# Fitting a minibinder to an IraD/Gp25-like domain

How do you cover a patch of greasy side chains when it is surrounded by charges? This site on an IraD/Gp25-like domain-containing protein from Coprobacillus cateniformis has leucines and a tyrosine set among glutamates, arginines and a histidine. A binder has to bury the nonpolar surface while leaving the polar groups with partners or access to water.

The target's sequence is MMNDEKVGFKFPIGLETAGKTIRLSDEFESIKEAIIIILSTQKGERIMCPDFGCRLKEYMFEPLNSLTEELIRHEIIRSLTKWEKRIEQIEVTFGKAEQGVLKAYIQYVVVSEGEKDGTEFKIVMV

The 77-residue minibinder starts as NNKEEAIKKQVEKIAKKIAYIFEMDLEEALFLVAVAMAQAYLKDGKDAKEVLKIAEKYVDSGEEYTKEAFEKLKKKV

Folding the sequences together gives this model.
Amino acid sequence: MMNDEKVGFKFPIGLETAGKTIRLSDEFESIKEAIIIILSTQKGERIMCPDFGCRLKEYMFEPLNSLTEELIRHEIIRSLTKWEKRIEQIEVTFGKAEQGVLKAYIQYVVVSEGEKDGTEFKIVMV
Amino acid sequence: NNKEEAIKKQVEKIAKKIAYIFEMDLEEALFLVAVAMAQAYLKDGKDAKEVLKIAEKYVDSGEEYTKEAFEKLKKKV
């Protein structure tokens, strides 16, 4: 038994009781967790898998302008395409940068279900 | 002309940095930077045609995602 009422976005509108569609909900949440891990891991940080992750931190000290945003978009999509094979049609948009934080809104299609989903990722810019 | 040369020099400067940092072939970096710059130009309301001409020179060195972005940009310009 599992009561997840206090975990807001883990139970989208129309989701049955916890456990009945756990496989669907778990996959969607697993994908979001994987995206965060991929984008939060600098390449080389994992000694046993130095190619894993992305190079988003290389943009940390760059001026935040339209070009830097497009390069960041490309790096996000490149990294997710390489490491997260359960998604496709990845699109990235950005919110307004505030106090050195740029929010990336990542939207995609979950291949197994053909369903759109999305998550956000915060990029710290200095 | 003077405008084209300035754009080319800017693309080359940024691409050399990207190629070094990301351990990427220079021509692949030139394509990536040119495509990203054209996207930025359109976002800023600038004419991206000259930047797209530069990108076209290196399209064969590009990754699939970047090539797809390039083709979409050509339709918008």
């Amino acid at each position: 038994m599992m009561n997840d009422e206090k975990v807001g976005f883990k139970f989208p509108i129309g989701l049955e009781t916890a456990g009945k569609t756990i496989r669907l909900s778990d996959e969607f949440e697993s994908i979001k967790e994987a995206i965060i891990i991929i984008l939060s891991t600098q390449k080389g940080e994992r000694i046993m898998c130095p190619d894993f992750g992305c190079r988003l931190k290389e943009y940390m000290f760059e001026p935040l302008n339209s070009l830097t945003e497009e390069l960041i978009r490309h790096e996000i999509i490149r990294s997710l395409t390489k490491w997260e094979k359960r998604i496709e049609q990845i699109e990235v948009t950005f919110g307004k940068a505030e106090q050195g934080v740029l929010k990336a809104y990542i939207q995609y299609v979950v291949v197994s279900e053909g369903e759109k989903d999305g998550t956000e990722f915060k990029i710290v810019m200095v | 002309n003077n405008k084209e040369e300035a754009i080319k020099k800017q693309v080359e400067k940024i691409a050399k940095k990207i190629a070094y940092i990301f351990e990427m072939d220079l021509e692949e970096a030139l394509f990536l930077v040119a495509v990203a710059m054209a996207q930025a130009y359109l976002k800023d309301g600038k004419d991206a045609k000259e930047v797209l001409k530069i990108a076209e020179k290196y399209v064969d060195s590009g990754e699939e995602y970047t090539k797809e972005a390039f083709e979409k940009l050509k339709k918008k310009v």

Nothing here is measured: the structures are predictions, and every shift in binding is a computational model's judgment of them.

The binder's helix 1 lies by target R55, E58, Y59 and E62. Helix 2 covers the target from S66 to H74, and helix 4 meets target H74 and I77. Changes are always in the binder, and each variant is compared with the baseline, the best design so far.

## The helical face

What does E23K + Q39M + Y65W do? It is predicted to be strongly deleterious. In the starting design, binder E23 grazes target R55, Q39 rests on target E70, and Y65 lies against target H74 and I77. The variant has no reliable binding pose, so the charge reversal, lost amide and larger ring cannot be judged separately.

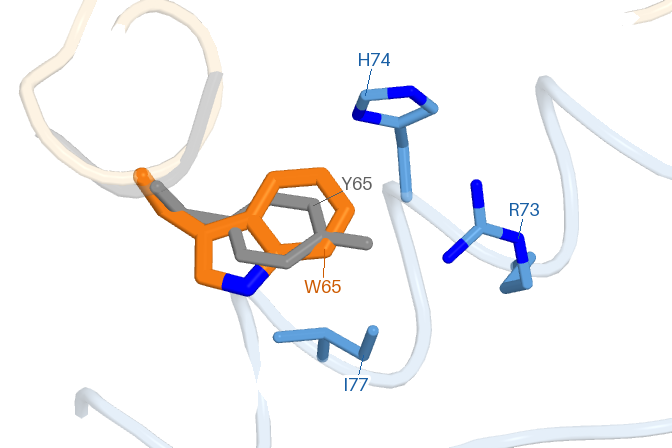
Y65W near target R73, H74 and I77, with the old side chain gray, the new one orange and target residues blue. In every panel, a dashed line is a polar contact in that particular model; a bond that most other predictions lack is treated as absent in the text.

How does A36S + A40M + D44N fare? The prediction is strongly deleterious, again without a dependable pose. The binder's two alanines sit against target S66, L67, E70 and L71, and its D44 hydrogen-bonds to S66. Added polarity or bulk could upset this close fit.

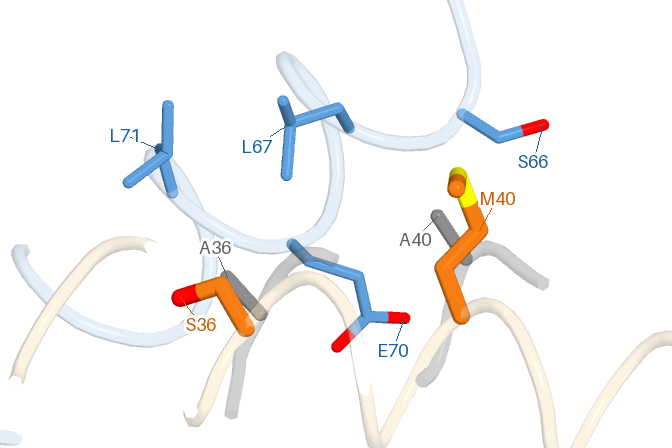
A36S and A40M with target S66, L67, E70 and L71.

What about I18Y, on helix 1? This change is predicted to be beneficial and becomes the baseline. The isoleucine contacts target Y59, while the tyrosine keeps that contact and also reaches target L71. Its longer, flatter side chain probably covers more of the nonpolar patch.

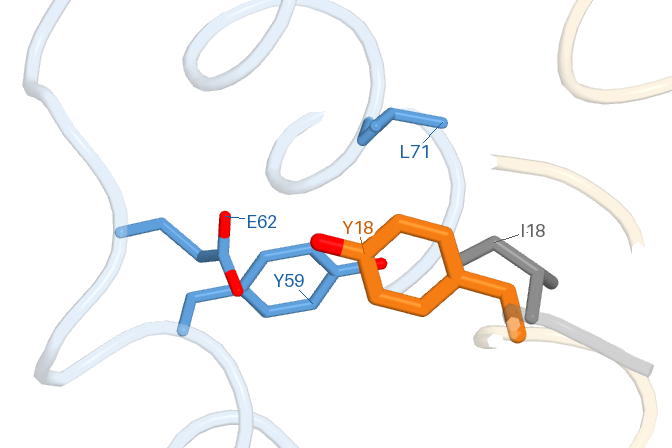
I18Y with target Y59, E62 and L71.

## Around H74 and the charged rim

What follows from Q39Y + K43T + T66K? A strongly deleterious effect is predicted. Binder Y39 stays on target E70 but lacks the glutamine's hydrogen bond to H74. Binder T43 trades a salt bridge with target E69 for contact with S66, and binder K66 loses the threonine's hold on H74. The cost may be shared among them.

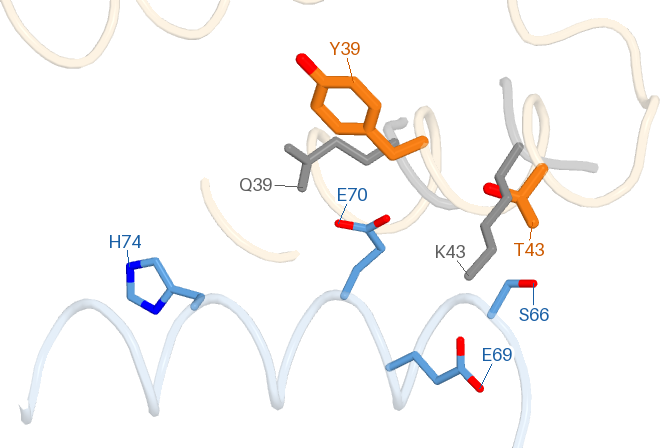
K43T and Q39Y with target S66, E69, E70 and H74.

And K17E + M24F + A69G? These too are predicted to be strongly deleterious. Binder F24 settles against target R78, but reversing the charge at 17 removes a salt bridge with target E62. Binder G69 gives up a faint contact with target H74, and glycine can also loosen a helix.

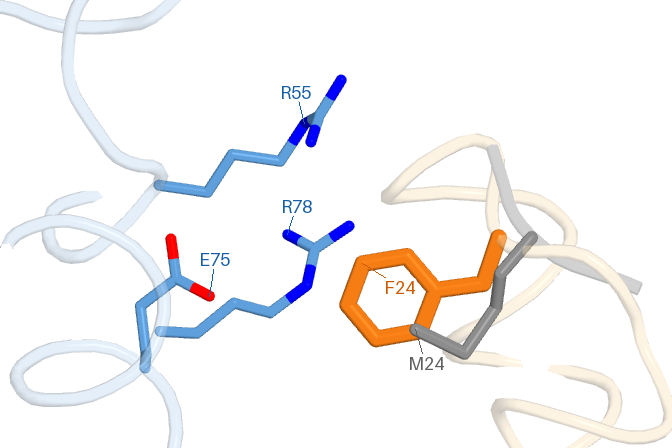
M24F with target R55, E75 and R78.

Where does E23D + E28R + M37V lead? The predicted result is strongly deleterious. The shorter binder D23 loses the salt bridge that E23 makes with target R55 in this baseline. Binder R28 finds no stable partner where the glutamate brushed target R78, although V37 still contacts target L67.

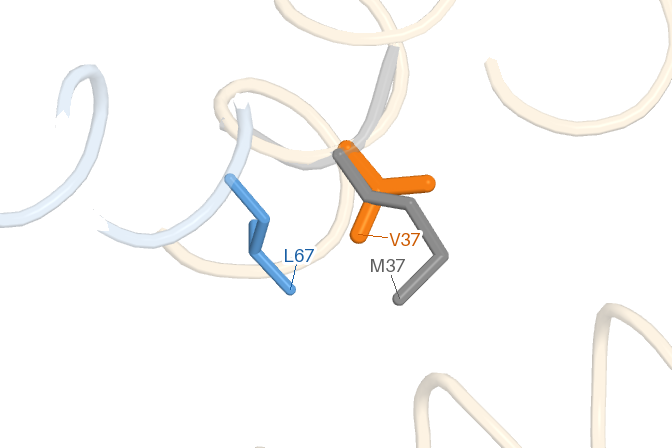
M37V beside target L67.

## Helix 1 over Y59

What happens with Y18F? Removing just this hydroxyl is predicted to be strongly deleterious. Both rings contact target Y59 and L71, so the contacts do not explain the gap. A polar tip may suit the nearby target E62, though the baseline shows no steady hydrogen bond between them.

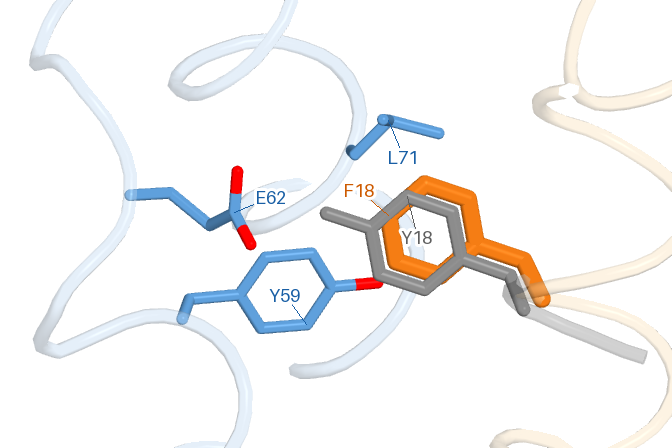
Y18F with target Y59, E62 and L71.

How is F22A received? It is predicted to be deleterious. The phenylalanine lies against target R55 and Y59, whereas alanine only skims R55, and binder Y18 also slips off target L71. The methyl group seems too small to fill this space.

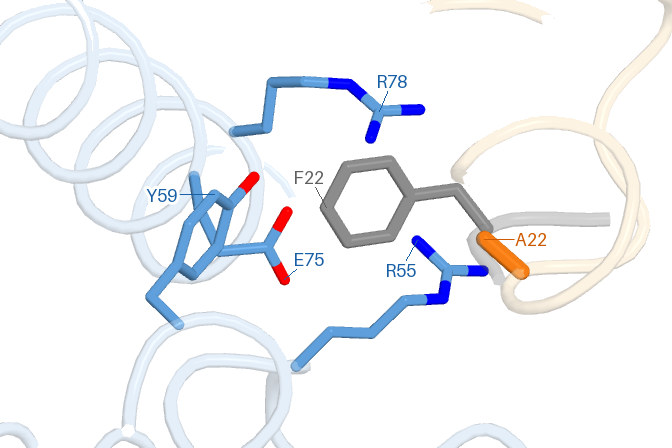
F22A with target R55, Y59, E75 and R78.

What of F22M + A36V + Q39M? The combination comes out as strongly deleterious in the prediction. Binder M22 moves from target R55 and Y59 to E75, V36 adds target L67, and M39 loses the hydrogen bond to target H74. New contacts elsewhere, including a salt bridge from binder K43 to target E70, do not compensate.

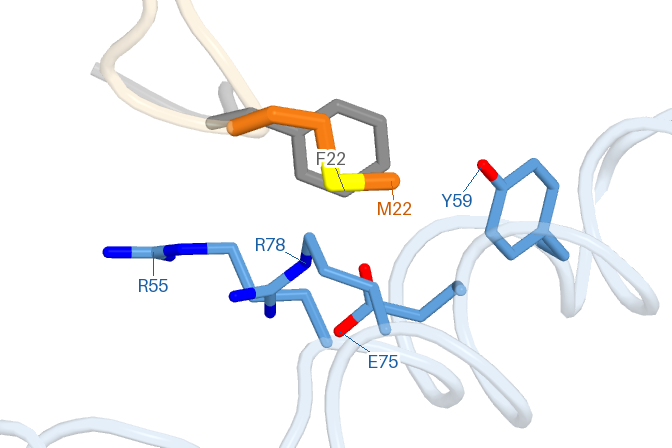
F22M with target R55, Y59, E75 and R78.

## Helix 2 over E70 and L71

What does A36V do alone? It is predicted to be strongly deleterious. Valine adds target L67 and H74 to the alanine's E70 and L71, but binder Q39 loses E70 and H74, and binder A40 loses L67. A side chain that branches so near the backbone may shift the way the helix sits.

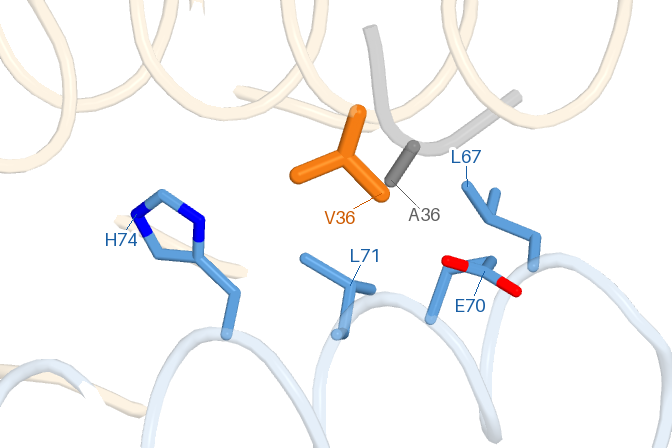
A36V with target L67, E70, L71 and H74.

How about Q39H? Here the prediction is also strongly deleterious. Histidine still rests on target E70 but drops the hydrogen bond to target H74, and binder T66 loses H74 as well. The flexible amide of glutamine may fit this polar spot better than a rigid ring.

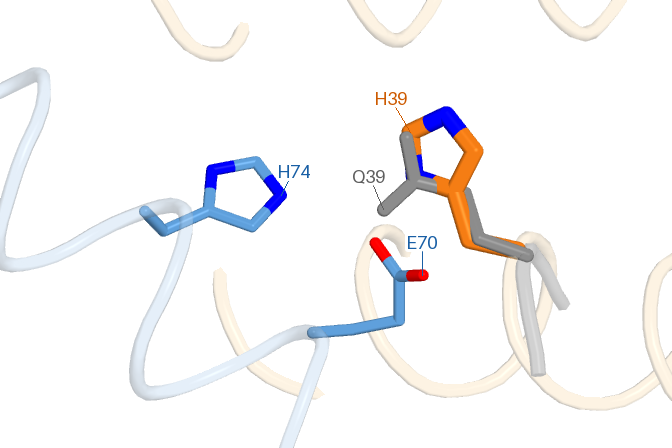
Q39H with target E70 and H74.

## The R55 corner and the central helices

What comes of F22L + D44E + E63N? The set is predicted to be beneficial and is carried forward as the baseline. Binder L22 leaves target Y59 but stays on R55, adding a backbone hydrogen bond to it. The longer E44 keeps its hydrogen bond to target S66 and fits more closely there, while N63 gives up a salt bridge with target R78. Binder Y18 now hydrogen-bonds to target E62. No single change can claim the gain.

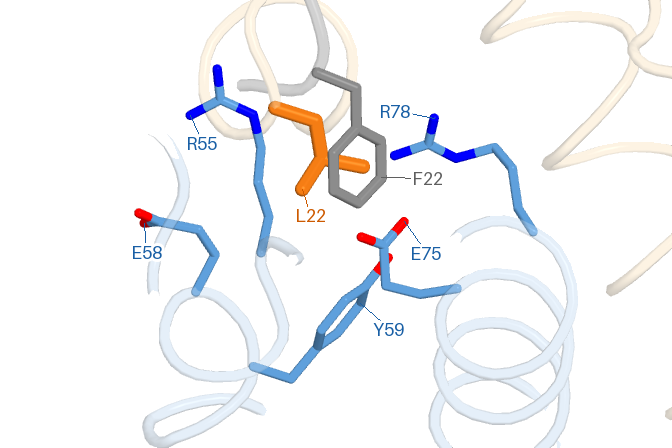
F22L with target R55, E58, Y59, E75 and R78.

How does V35P + A36L + Y65T turn out? It is predicted to be strongly deleterious, with no trustworthy pose. Proline could kink binder helix 2 beside position 36, which faces target E70 and L71. Threonine also removes the ring that covers target H74 and I77.

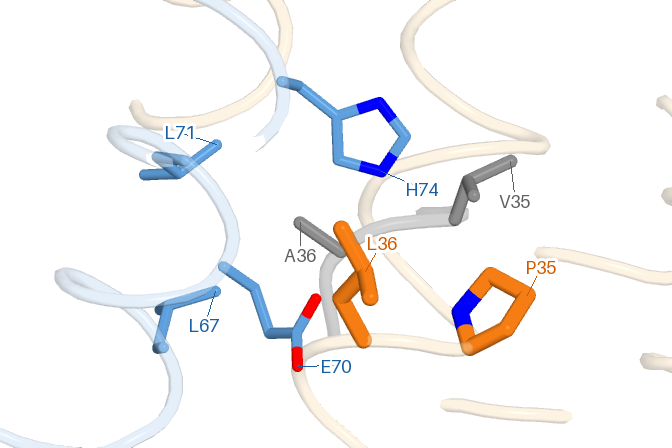
A36L and V35P with target L67, E70, L71 and H74.

And Y18H + V35T + A36L? Again the predicted effect is strongly deleterious and the pose uncertain. Histidine may not span target Y59, E62 and L71 as tyrosine does, and threonine adds polarity near target H74. The role of binder L36 cannot be separated from theirs.

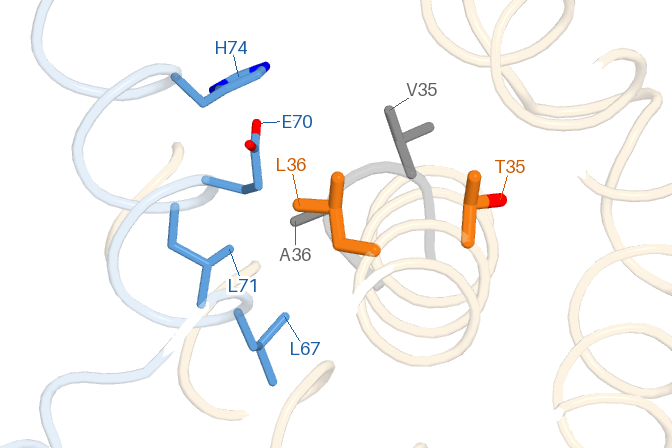
A36L and V35T with target L67, E70, L71 and H74.

What is the effect of L22N? The model predicts it to be deleterious. Asparagine makes only glancing contact with target R55, E75 and R78, and binder Y18 loses target Y59 and E62. Because the two side chains are similar in size, leucine's nonpolar character probably matters.

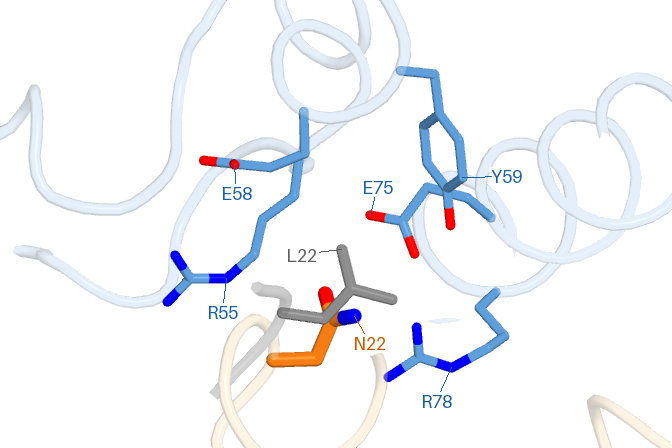
L22N with target R55, E58, Y59, E75 and R78.

How does I21V + L22F + K43G compare? It is predicted to be strongly deleterious. Binder V21 stays on target E58, and F22 contacts target R55, Y59 and E75. Binder G43, however, loses the lysine's salt bridges with target E69 and E70. That loss may outweigh any relief from repulsion by target R73, though the other changes could contribute.

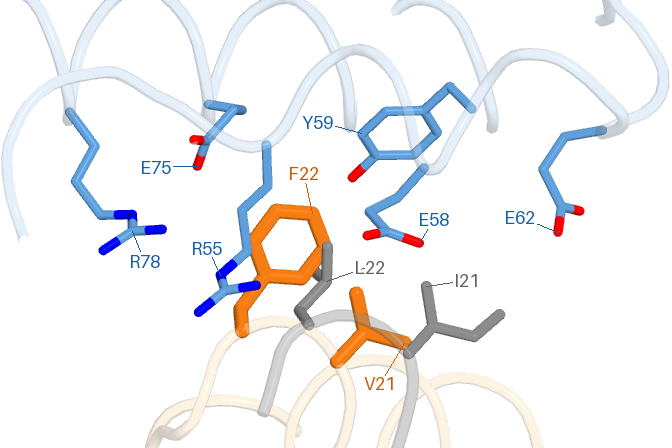
L22F and I21V with target R55, E58, Y59, E62, E75 and R78.

## Helices 2 and 4 beside H74

What does A69T bring? It is predicted to be neutral, so the baseline stands. Threonine meets target H74 more fully than alanine does, while binder E44 fits less closely against target S66. Extra contact at this edge appears to buy little.

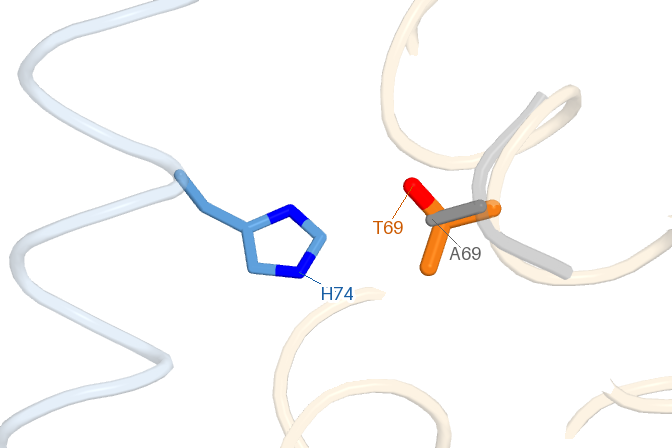
A69T beside target H74.

What about A36L + M37L + T66G? Together they are predicted to be beneficial, making a new baseline. Binder L36 contacts target E70 and L71, as alanine does, and L37 only brushes target L67. Binder G66 and Q39 both lack the earlier hydrogen bonds to target H74, while Y20 gains one to target R55 and I21 settles onto R55 and Y59. Perhaps the smaller residue at 66 makes room for the leucine at 36, but the changes are not tested singly.

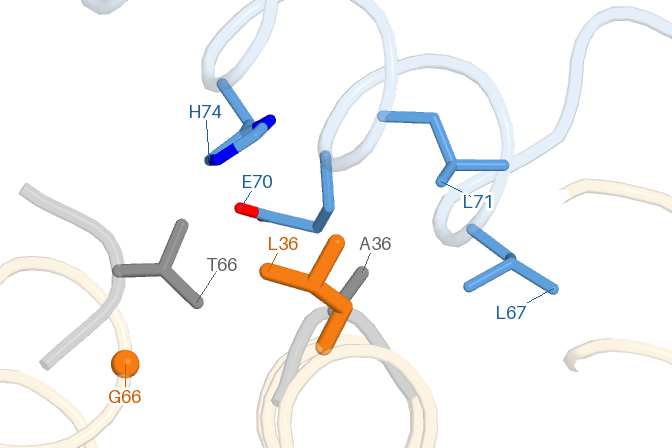
A36L and T66G with target L67, E70, L71 and H74.

How does L36M + Q39Y + A40Q perform? A strongly deleterious outcome is predicted, and no convincing pose emerges. These binder positions cover target S66, L67, E70 and L71, so larger side chains at 39 and 40 may crowd the fit.

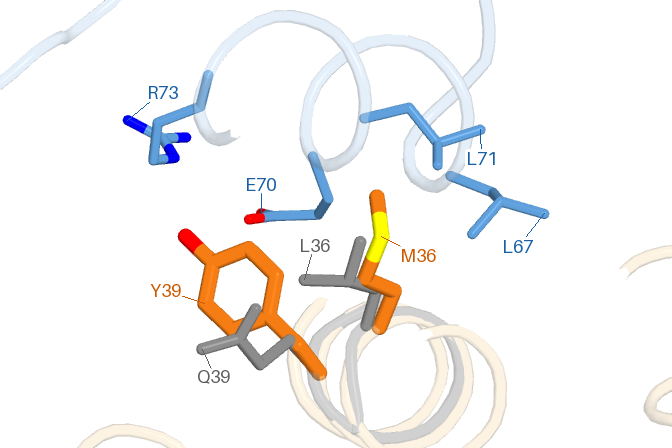
L36M and Q39Y laid onto the earlier design's pose, with target L67, E70, L71 and R73.

## What this target wants

The best design carries I18Y + F22L + A36L + M37L + D44E + E63N + T66G. It is predicted to bind far better than the start, with a confidently modelled interface.

Its sequence is NNKEEAIKKQVEKIAKKYAYILEMDLEEALFLVAVLLAQAYLKEGKDAKEVLKIAEKYVDSGNEYGKEAFEKLKKKV

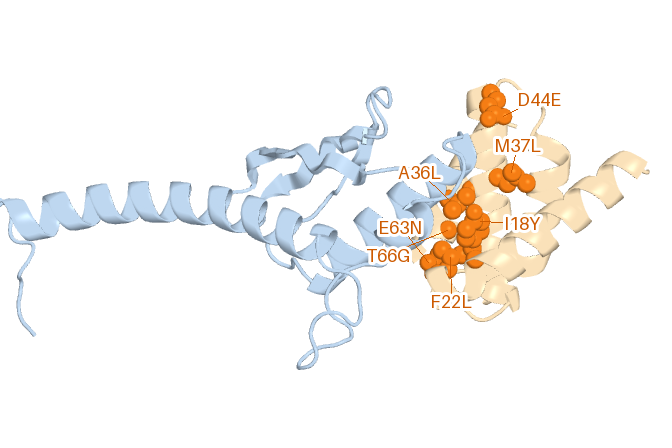
The final complex, with the target pale blue, the binder pale orange and side chains that differ from the start as orange spheres.

On binder helix 1, the predictions favor tyrosine at 18, with its ring on target Y59 and L71 and its hydroxyl toward E62. At 22 they favor a sizeable nonpolar residue over alanine or asparagine. On helix 2, they favor glutamine over histidine at 39, and alanine, or leucine alongside L37 and G66, at 36.

Other preferences are less certain because they rest on combined changes. The favored designs keep binder A40 small against target S66 and L67, an acid at 44 for S66, and Y65 over target H74 and I77. They also pair binder K17 with target E62, binder E23 with target R55, and binder K43 with target E69 or E70.

The predictions argue against valine at 36 and phenylalanine at 18, and more tentatively against proline in helix 2 or removing those charge pairs. An added contact is favored only when the rest of the interface still fits around it.